Target: winged helix-turn-helix transcriptional regulator from Lacticaseibacillus (possibly one domain of it): MAYSSAQQEALKEFKQDIGHLNALSNTNRQRLIMMLGAAKNNSGVKVSDLADAIGLSQPATSHHLKRLKDIGMVASRHEGNMIYYYLTLDDTIARLERLASALRRQTEEYETGESQDS
Starting binder, the first template: SKKKKKKKKYKKLKKSAKKNLKEYKKYLKKAKKLAKDEGESEEKIKQLEKIIKAAEKALKSDNPGEIIIANYAAATARFIFLNVVLPEILARNQ
The structures and binding effects described here all come from computation; none has been measured.

Where does the K9E + L13N + L82Q mutant land relative to the template?
Prediction: Far below it. On the binder's helix 1, Lys9 forms a salt bridge with the target's Asp90, and both Lys9 and Leu13 pack on the target's Ile93. On helix 3, the binder's Leu82 packs against the target's Leu103, Gln106, Thr107 and Tyr110, and its backbone hydrogen-bonds to Tyr110. With the edits, the model can't place these residues reliably. Swapping two greasy side chains for polar ones probably costs packing, but the edits came together, so none can be singled out.

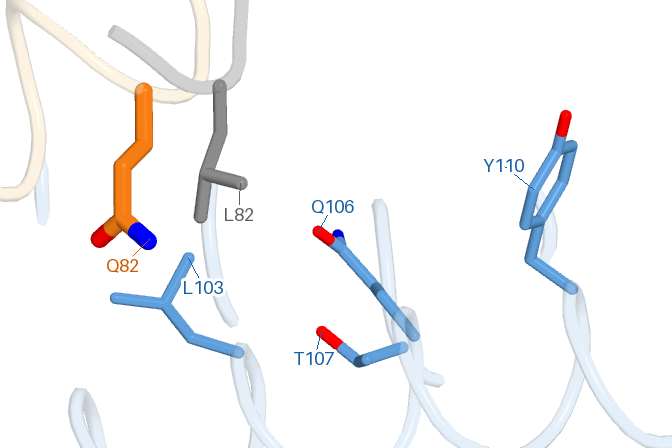
Close-up of L82Q, with the old side chain in gray, the new one in orange and the target's Leu103, Gln106, Thr107 and Tyr110 in blue. The close-ups each come from a single predicted structure, whose polar contacts are dashed; the text follows the consensus of the predictions, so the two can differ.

Say whether I68L + Y72E + F79M hurts or helps the binder's binding to the target.
Prediction: Hurts, and by a large margin. All three residues sit on the binder's helix 3. In the template, Ile68 packs on the target's Leu89 and Thr92, Tyr72 on Asp17, His20, Leu21, Leu24, Thr92 and Leu96, and Phe79 on Leu11, Phe14 and Leu103. The mutant has no dependable modelled pose. A charged Glu in place of an aromatic ring likely suits the leucines poorly, though the trial doesn't separate the three edits.

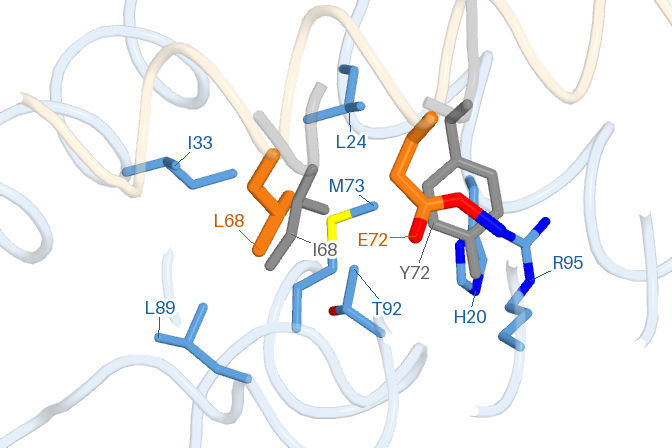
Close-up of Y72E and I68L, with the target's His20, Leu24, Ile33, Met73, Leu89, Thr92 and Arg95.

Assuming the K6I mutant were built, would it beat the template at binding the target?
Prediction: Probably not; they'd be about even. Lys6, on the binder's helix 1, hydrogen-bonds to the target's Asn42. Ile6 instead packs on the target's Asn41 and Asn42, and the binder's Lys3 now packs on Asn41 too. Further off, the binder's Leu82 loses its packing and backbone hydrogen bond with the target's Tyr110. Perhaps packing gained and hydrogen bonding lost roughly cancel. The template stays as it was.

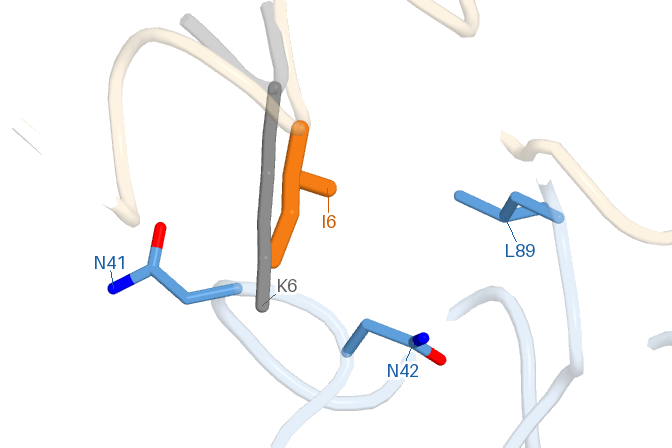
Close-up of K6I, with the target's Asn41, Asn42 and Leu89.

Is E23D an upgrade?
Prediction: No, more of a sidegrade. Glu23, on the binder's helix 1, forms a salt bridge with the target's Arg104, and Asp23 forms one as well. The likely reason for the tie is that the negative charge is kept and only the side chain's length changes. Elsewhere, the binder's Lys9 stops packing on the target's Ile93, with no clear effect on the result. Glu23 stays in the template.

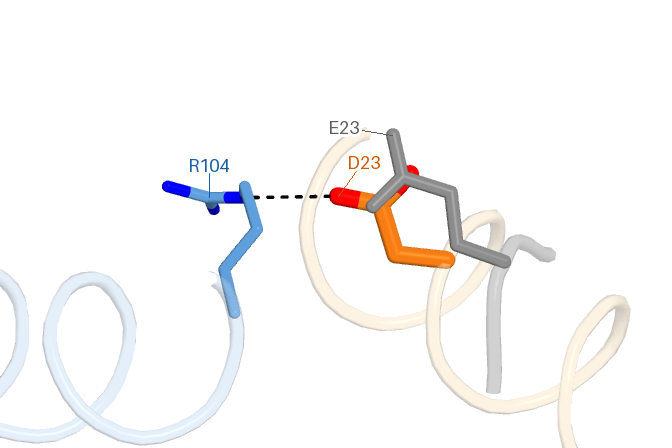
Close-up of E23D, with the target's Arg104.

Good or bad for binding: P64Q + N71Y + N83S?
Prediction: Bad, by a large margin. These are all helix 3 positions in the binder. Pro64 packs on the target's Gly37, Asn71 packs on Leu96, and Asn83 hydrogen-bonds to Gln106. None of these contacts can be read with confidence in the mutant. The much bulkier Tyr71 may crowd its surroundings, but that is only a guess, since the three edits were never tested apart here.

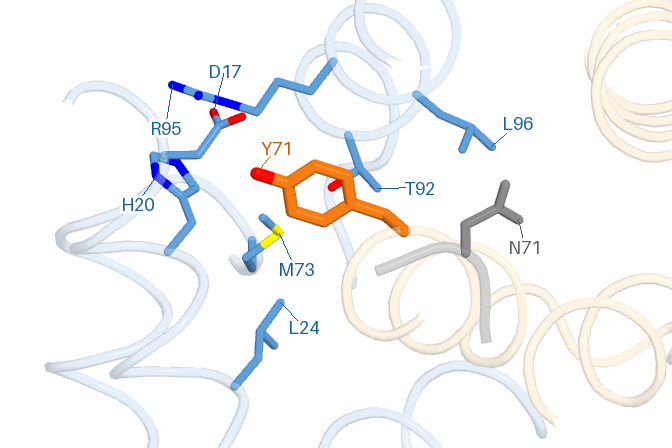
Close-up of N71Y, with the target's Asp17, His20, Leu24, Met73, Thr92, Arg95 and Leu96.

Y27N: keep or toss, binding-wise?
Prediction: Keep; binding improves. Tyr27, on the binder's helix 1, packs on the target's Thr107 and Glu111 and hydrogen-bonds to Glu111. Asn27 keeps the hydrogen bond but loses the packing, so the contacts alone don't explain the gain. One possibility is that Tyr's large ring is more than this spot needs. The template now carries Asn27.

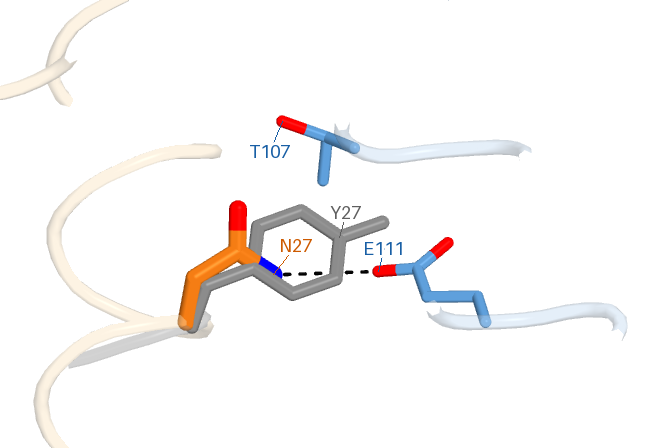
Close-up of Y27N, with the target's Thr107 and Glu111.

Where does the L82A mutant land relative to the template?
Prediction: Far below it. On the binder's helix 3, Leu82 packs on the target's Leu103, Gln106, Thr107 and Tyr110, while its backbone hydrogen-bonds to Tyr110. After the edit, the modelled pose is no longer trustworthy. Ala is still greasy but much smaller, so lost bulk is the likely problem. This edit was made alone, so the drop belongs to it.

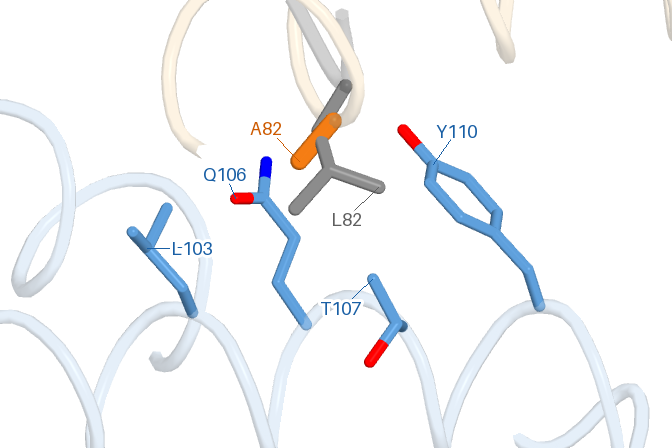
Close-up of L82A, with the target's Leu103, Gln106, Thr107 and Tyr110.

Say whether Y72R hurts or helps the binder's binding to the target.
Prediction: Hurts, and badly. Tyr72, on the binder's helix 3, packs against the target's Asp17, His20, Leu21, Leu24, Thr92 and Leu96. Arg72 leaves no reliable pose from which to read new contacts. A positive charge probably sits badly among those leucines, even with the target's Asp17 nearby. Again, a single edit accounts for the whole change.

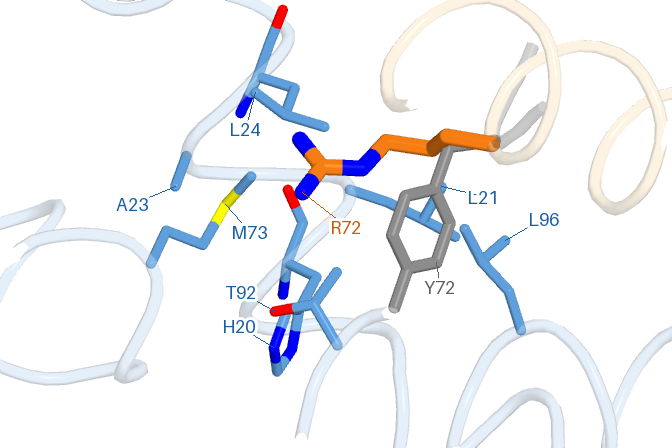
Close-up of Y72R laid onto the earlier design's pose, with the target's His20, Leu21, Ala23, Leu24, Met73, Thr92 and Leu96.

Assuming the E66I + N71Q + Y72F mutant were built, would it beat the template at binding the target?
Prediction: Probably not; it would fall far short. On the binder's helix 3, Glu66 packs on the target's Met34, Asn71 on Leu96, and Tyr72 on Asp17, His20, Leu21, Leu24, Thr92 and Leu96. The mutant's contacts can't be read reliably. Phe72 keeps the aromatic ring and lacks only Tyr's hydroxyl, so the size of the drop is hard to explain, and the edits can't be told apart.

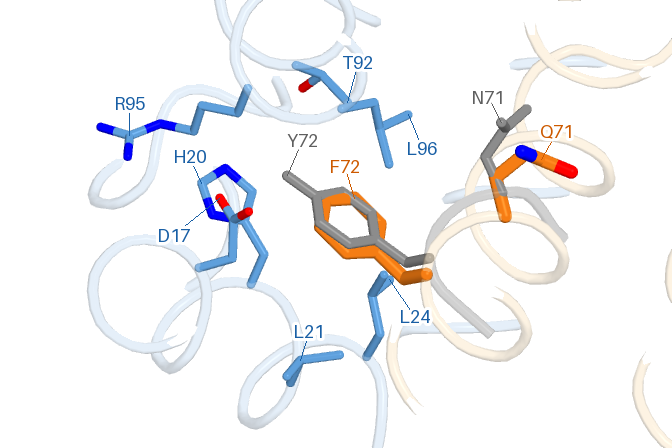
Close-up of Y72F and N71Q, with the target's Asp17, His20, Leu21, Leu24, Thr92, Arg95 and Leu96.

Is N71D an upgrade?
Prediction: No, more of a sidegrade. On the binder's helix 3, Asn71 packs on the target's Leu96, and so does Asp71, which is nearly the same size. Other binder residues shift: Lys30 gains a salt bridge with the target's Glu111, but Lys19 comes near the like-charged Arg104, Tyr10 loses packing on Leu89 and Ile93, and Ile68 loses Leu89. Asn71 stays.

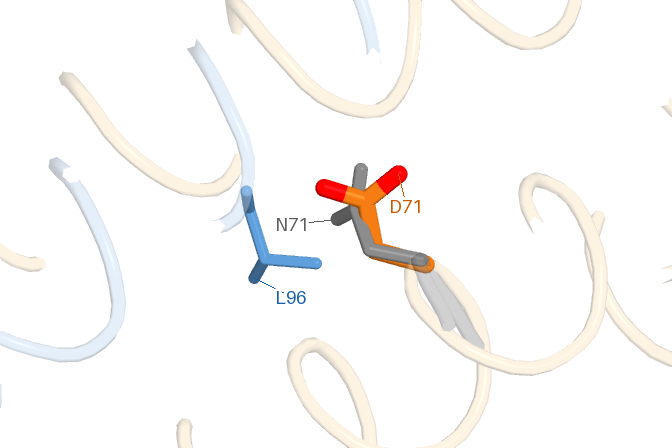
Close-up of N71D, with the target's Leu96.

Good or bad for binding: G65W?
Prediction: Bad, by a large margin. Gly65 lies near the start of the binder's helix 3 and only grazes the target's Ile33, Gly37 and Leu87. Trp65 yields no dependable pose. The likely reason is size: the smallest residue gives way to the largest where the binder already runs close to the target.

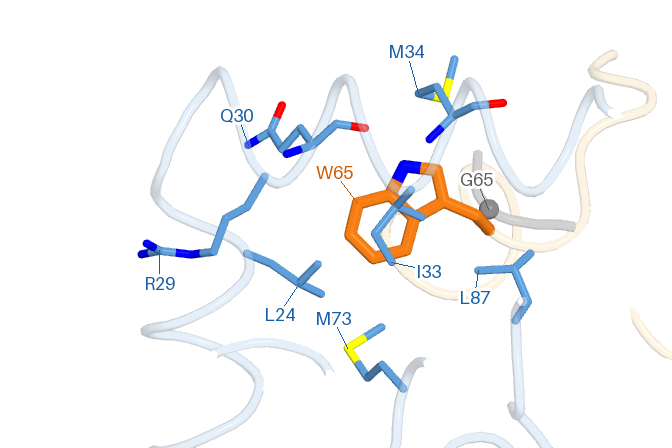
Close-up of G65W laid onto the earlier design's pose, with the target's Leu24, Arg29, Gln30, Ile33, Met34, Met73 and Leu87.

N27H: keep or toss, binding-wise?
Prediction: Keep; binding improves. Asn27, on the binder's helix 1, hydrogen-bonds to the target's Glu111. His27 gives that up and packs on the target's Thr107 and Tyr110. Elsewhere in the binder, Tyr72 gains a hydrogen bond to the target's Asp17, Phe79 packs on Ala10, and Leu82 loses Thr107. A plausible reason is that His offers an aromatic ring for packing that is smaller than the original Tyr's. His27 joins the template.

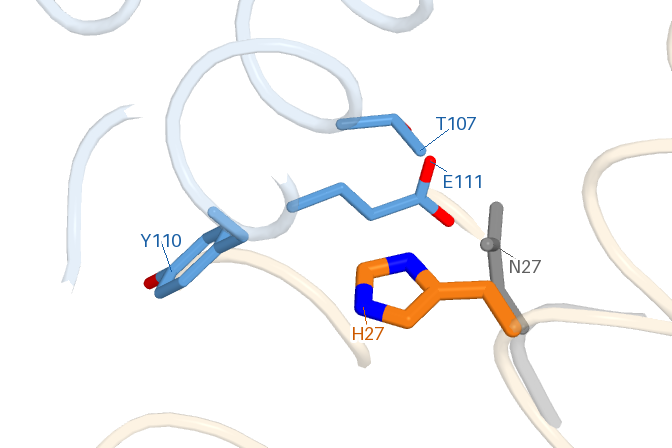
Close-up of N27H, with the target's Thr107, Tyr110 and Glu111.

Where does the K6I mutant land relative to the template, now that His27 is in place?
Prediction: On par. In this template, the binder's helix 1 residue Lys6 makes only slight contact with the target's Leu87. Ile6 packs on the target's Asn41, as does the binder's Lys3. Against that, Ile68 loses packing on the target's Leu89, and Tyr72 loses its hydrogen bond to Asp17 and its packing on Thr92. These gains and losses may offset each other. Lys6 stays.

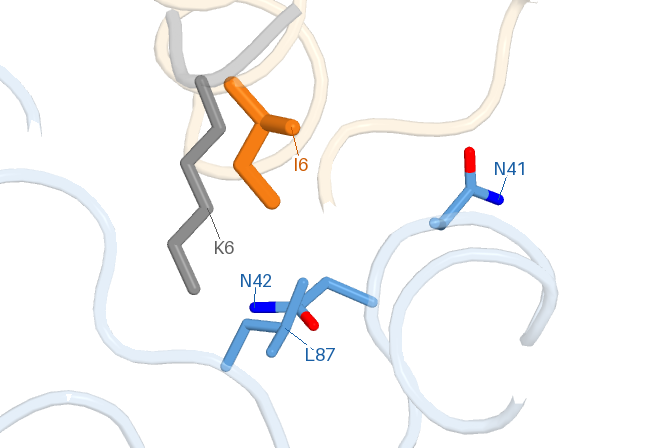
Close-up of K6I, with the target's Asn41, Asn42 and Leu87.

Say whether Y72W hurts or helps the binder's binding to the target.
Prediction: Hurts, clearly. On the binder's helix 3, Tyr72 hydrogen-bonds to the target's Asp17 and packs on Asp17, His20, Leu21, Leu24, Thr92 and Leu96. Trp72 keeps most of that packing and adds Arg95, but loses Leu21 and the hydrogen bond. The ring is still aromatic, so its greater bulk and missing hydroxyl are the likelier causes.

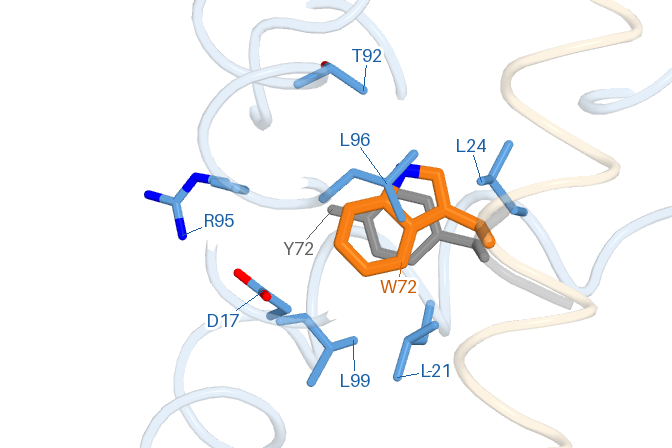
Close-up of Y72W, with the target's Asp17, Leu21, Leu24, Thr92, Arg95, Leu96 and Leu99.

Assuming the N63W mutant were built, would it beat the template at binding the target?
Prediction: Probably not; it would fall far short. Asn63 sits in the loop before the binder's helix 3. Its side chain hydrogen-bonds to the backbone of the target's Met34 and packs on Gly37. With Trp63, the pose is too uncertain to show what replaces this. A large ring in place of a small polar group is probably too bulky here.

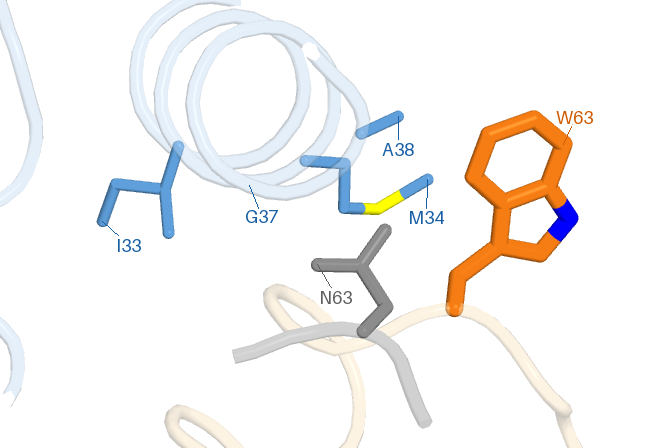
Close-up of N63W, with the target's Ile33, Met34, Gly37 and Ala38.

Is N20D + N63I + Y72N an upgrade?
Prediction: No, a large downgrade. On the binder's helix 1, Asn20 hydrogen-bonds to the target's Arg104. Asn63, in the loop, holds the backbone of Met34 and packs on Gly37, while Tyr72, on helix 3, packs on the target's leucines and hydrogen-bonds to Asp17. The mutant's pose is unreliable. Ile63 has no side-chain group to hydrogen-bond with, which may contribute, but the three effects can't be separated.

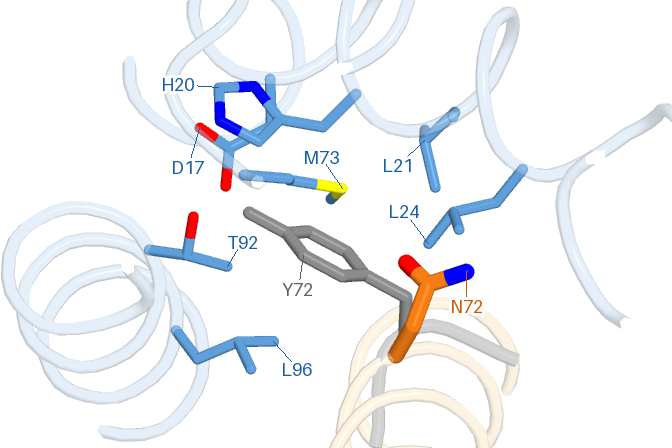
Close-up of Y72N laid onto the earlier design's pose, with the target's Asp17, His20, Leu21, Leu24, Met73, Thr92 and Leu96.

Good or bad for binding: N20D + I51T + E66A?
Prediction: Good. On the binder's helix 1, Asn20's hydrogen bond to the target's Arg104 becomes a salt bridge with added packing from Asp20. Residue 51, on helix 2, has no steady target contact before or after, and residue 66, on helix 3, packs on Met34 either way. His27 also hydrogen-bonds to and packs on the target's Glu111, though Glu23 now sits near that like charge, Leu13 loses Ile93, and Arg78 loses its hydrogen bond to Thr107. Opposite charges at Asp20 and Arg104 may help, but credit can't be divided. All three edits enter the template.

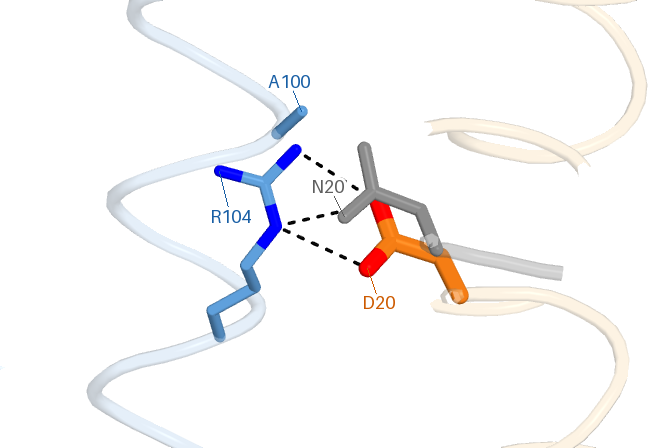
Close-up of N20D, with the target's Ala100 and Arg104.

I69S: keep or toss, binding-wise?
Prediction: Toss; binding clearly worsens. Ile69, on the binder's helix 3, packs on the target's Gln30, Ile33 and Met34. Ser69 reaches none of them and makes only faint contact with Leu24. A small polar side chain likely can't replace Ile's greasy bulk here. Ile69 stays.

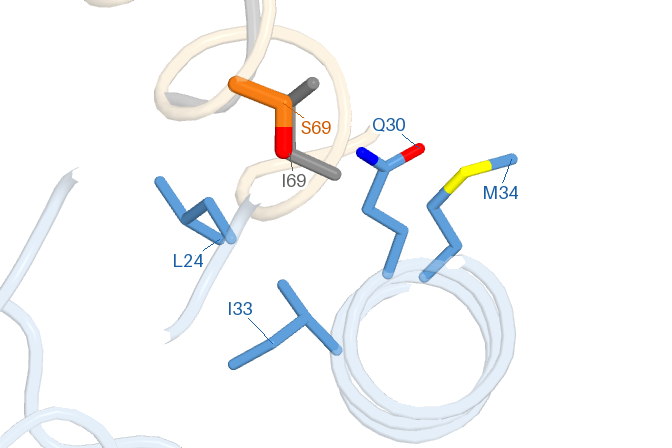
Close-up of I69S, with the target's Leu24, Gln30, Ile33 and Met34.

Where does the Y10L + K57E + A58L mutant land relative to the template?
Prediction: Above it. On the binder's helix 1, Tyr10 packs on the target's Leu89 and Ile93, while Leu10 keeps only Ile93. On helix 2, residue 57 has no steady target contact before or after, but Leu58 packs on the target's Met34, which Ala58 did not. The binder's Leu13 regains Ile93, and Asn63 loses its packing on Met34. The added greasy contact from Leu58 may help, though the edits weren't tested apart. All three are carried forward.

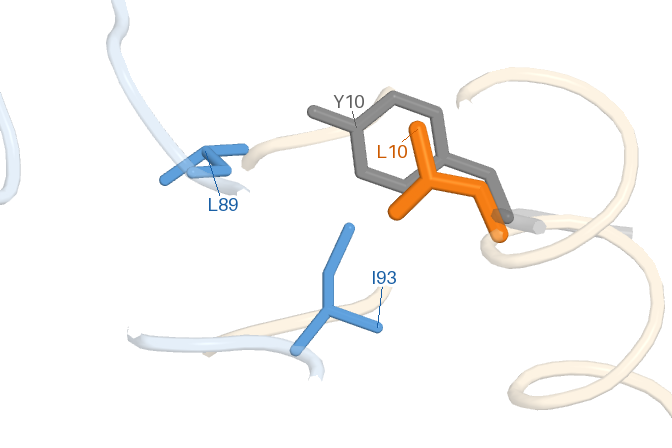
Close-up of Y10L, with the target's Leu89 and Ile93.

Which design is the overall best?
Prediction: This last mutant, expected to bind far better than the starting binder. It differs from the start by Y10L + N20D + Y27H + I51T + K57E + A58L + E66A.
Final binder: SKKKKKKKKLKKLKKSAKKDLKEYKKHLKKAKKLAKDEGESEEKIKQLEKTIKAAEELLKSDNPGAIIIANYAAATARFIFLNVVLPEILARNQ

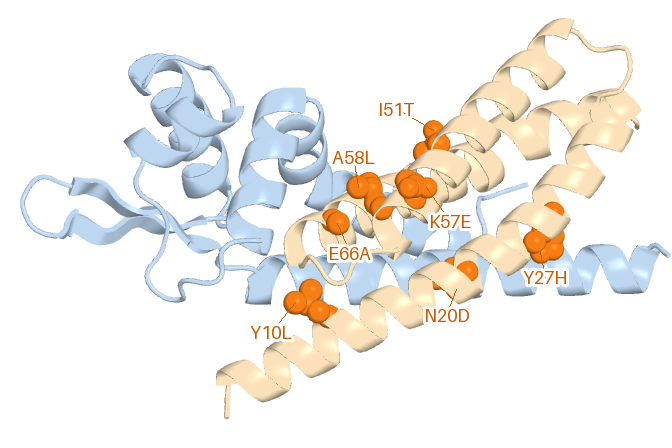
The whole final complex, with the target in pale blue, the binder in pale orange and the side chains that differ from the start as orange spheres.

What does this target want from a binder?
Prediction: Above all, a well-packed helix 3. The predictions favor Tyr72, which lies among the target's Leu21, Leu24 and Leu96 and can hydrogen-bond to Asp17. Arg and Trp each do worse there alone, and Glu, Phe and Asn appear only in losing groups. They also favor a bulky greasy side chain at 82, where Ala fails, and at 69, where Ser does.

Where the binder's loop meets helix 3, the predictions favor small residues: Asn63, which holds the backbone of the target's Met34, and Gly65. Trp at either position is predicted to be very costly.

Helix 1 tolerates more change. At 27, facing the target's Thr107, Tyr110 and Glu111, His is favored over Asn, and Asn over Tyr. A negative charge suits position 23, near Arg104, with Glu and Asp about equal. Asp20 may suit Arg104 too, but it appears in one winning and one losing group, so that stays tentative. So does the value of Leu10 and Leu58, which arrived together. Lys and Ile are interchangeable at 6, as are Asn and Asp at 71 on helix 3.

The things to avoid, as far as the predictions go, are charge at 72, lost bulk at 69 or 82, and large rings at 63 or 65.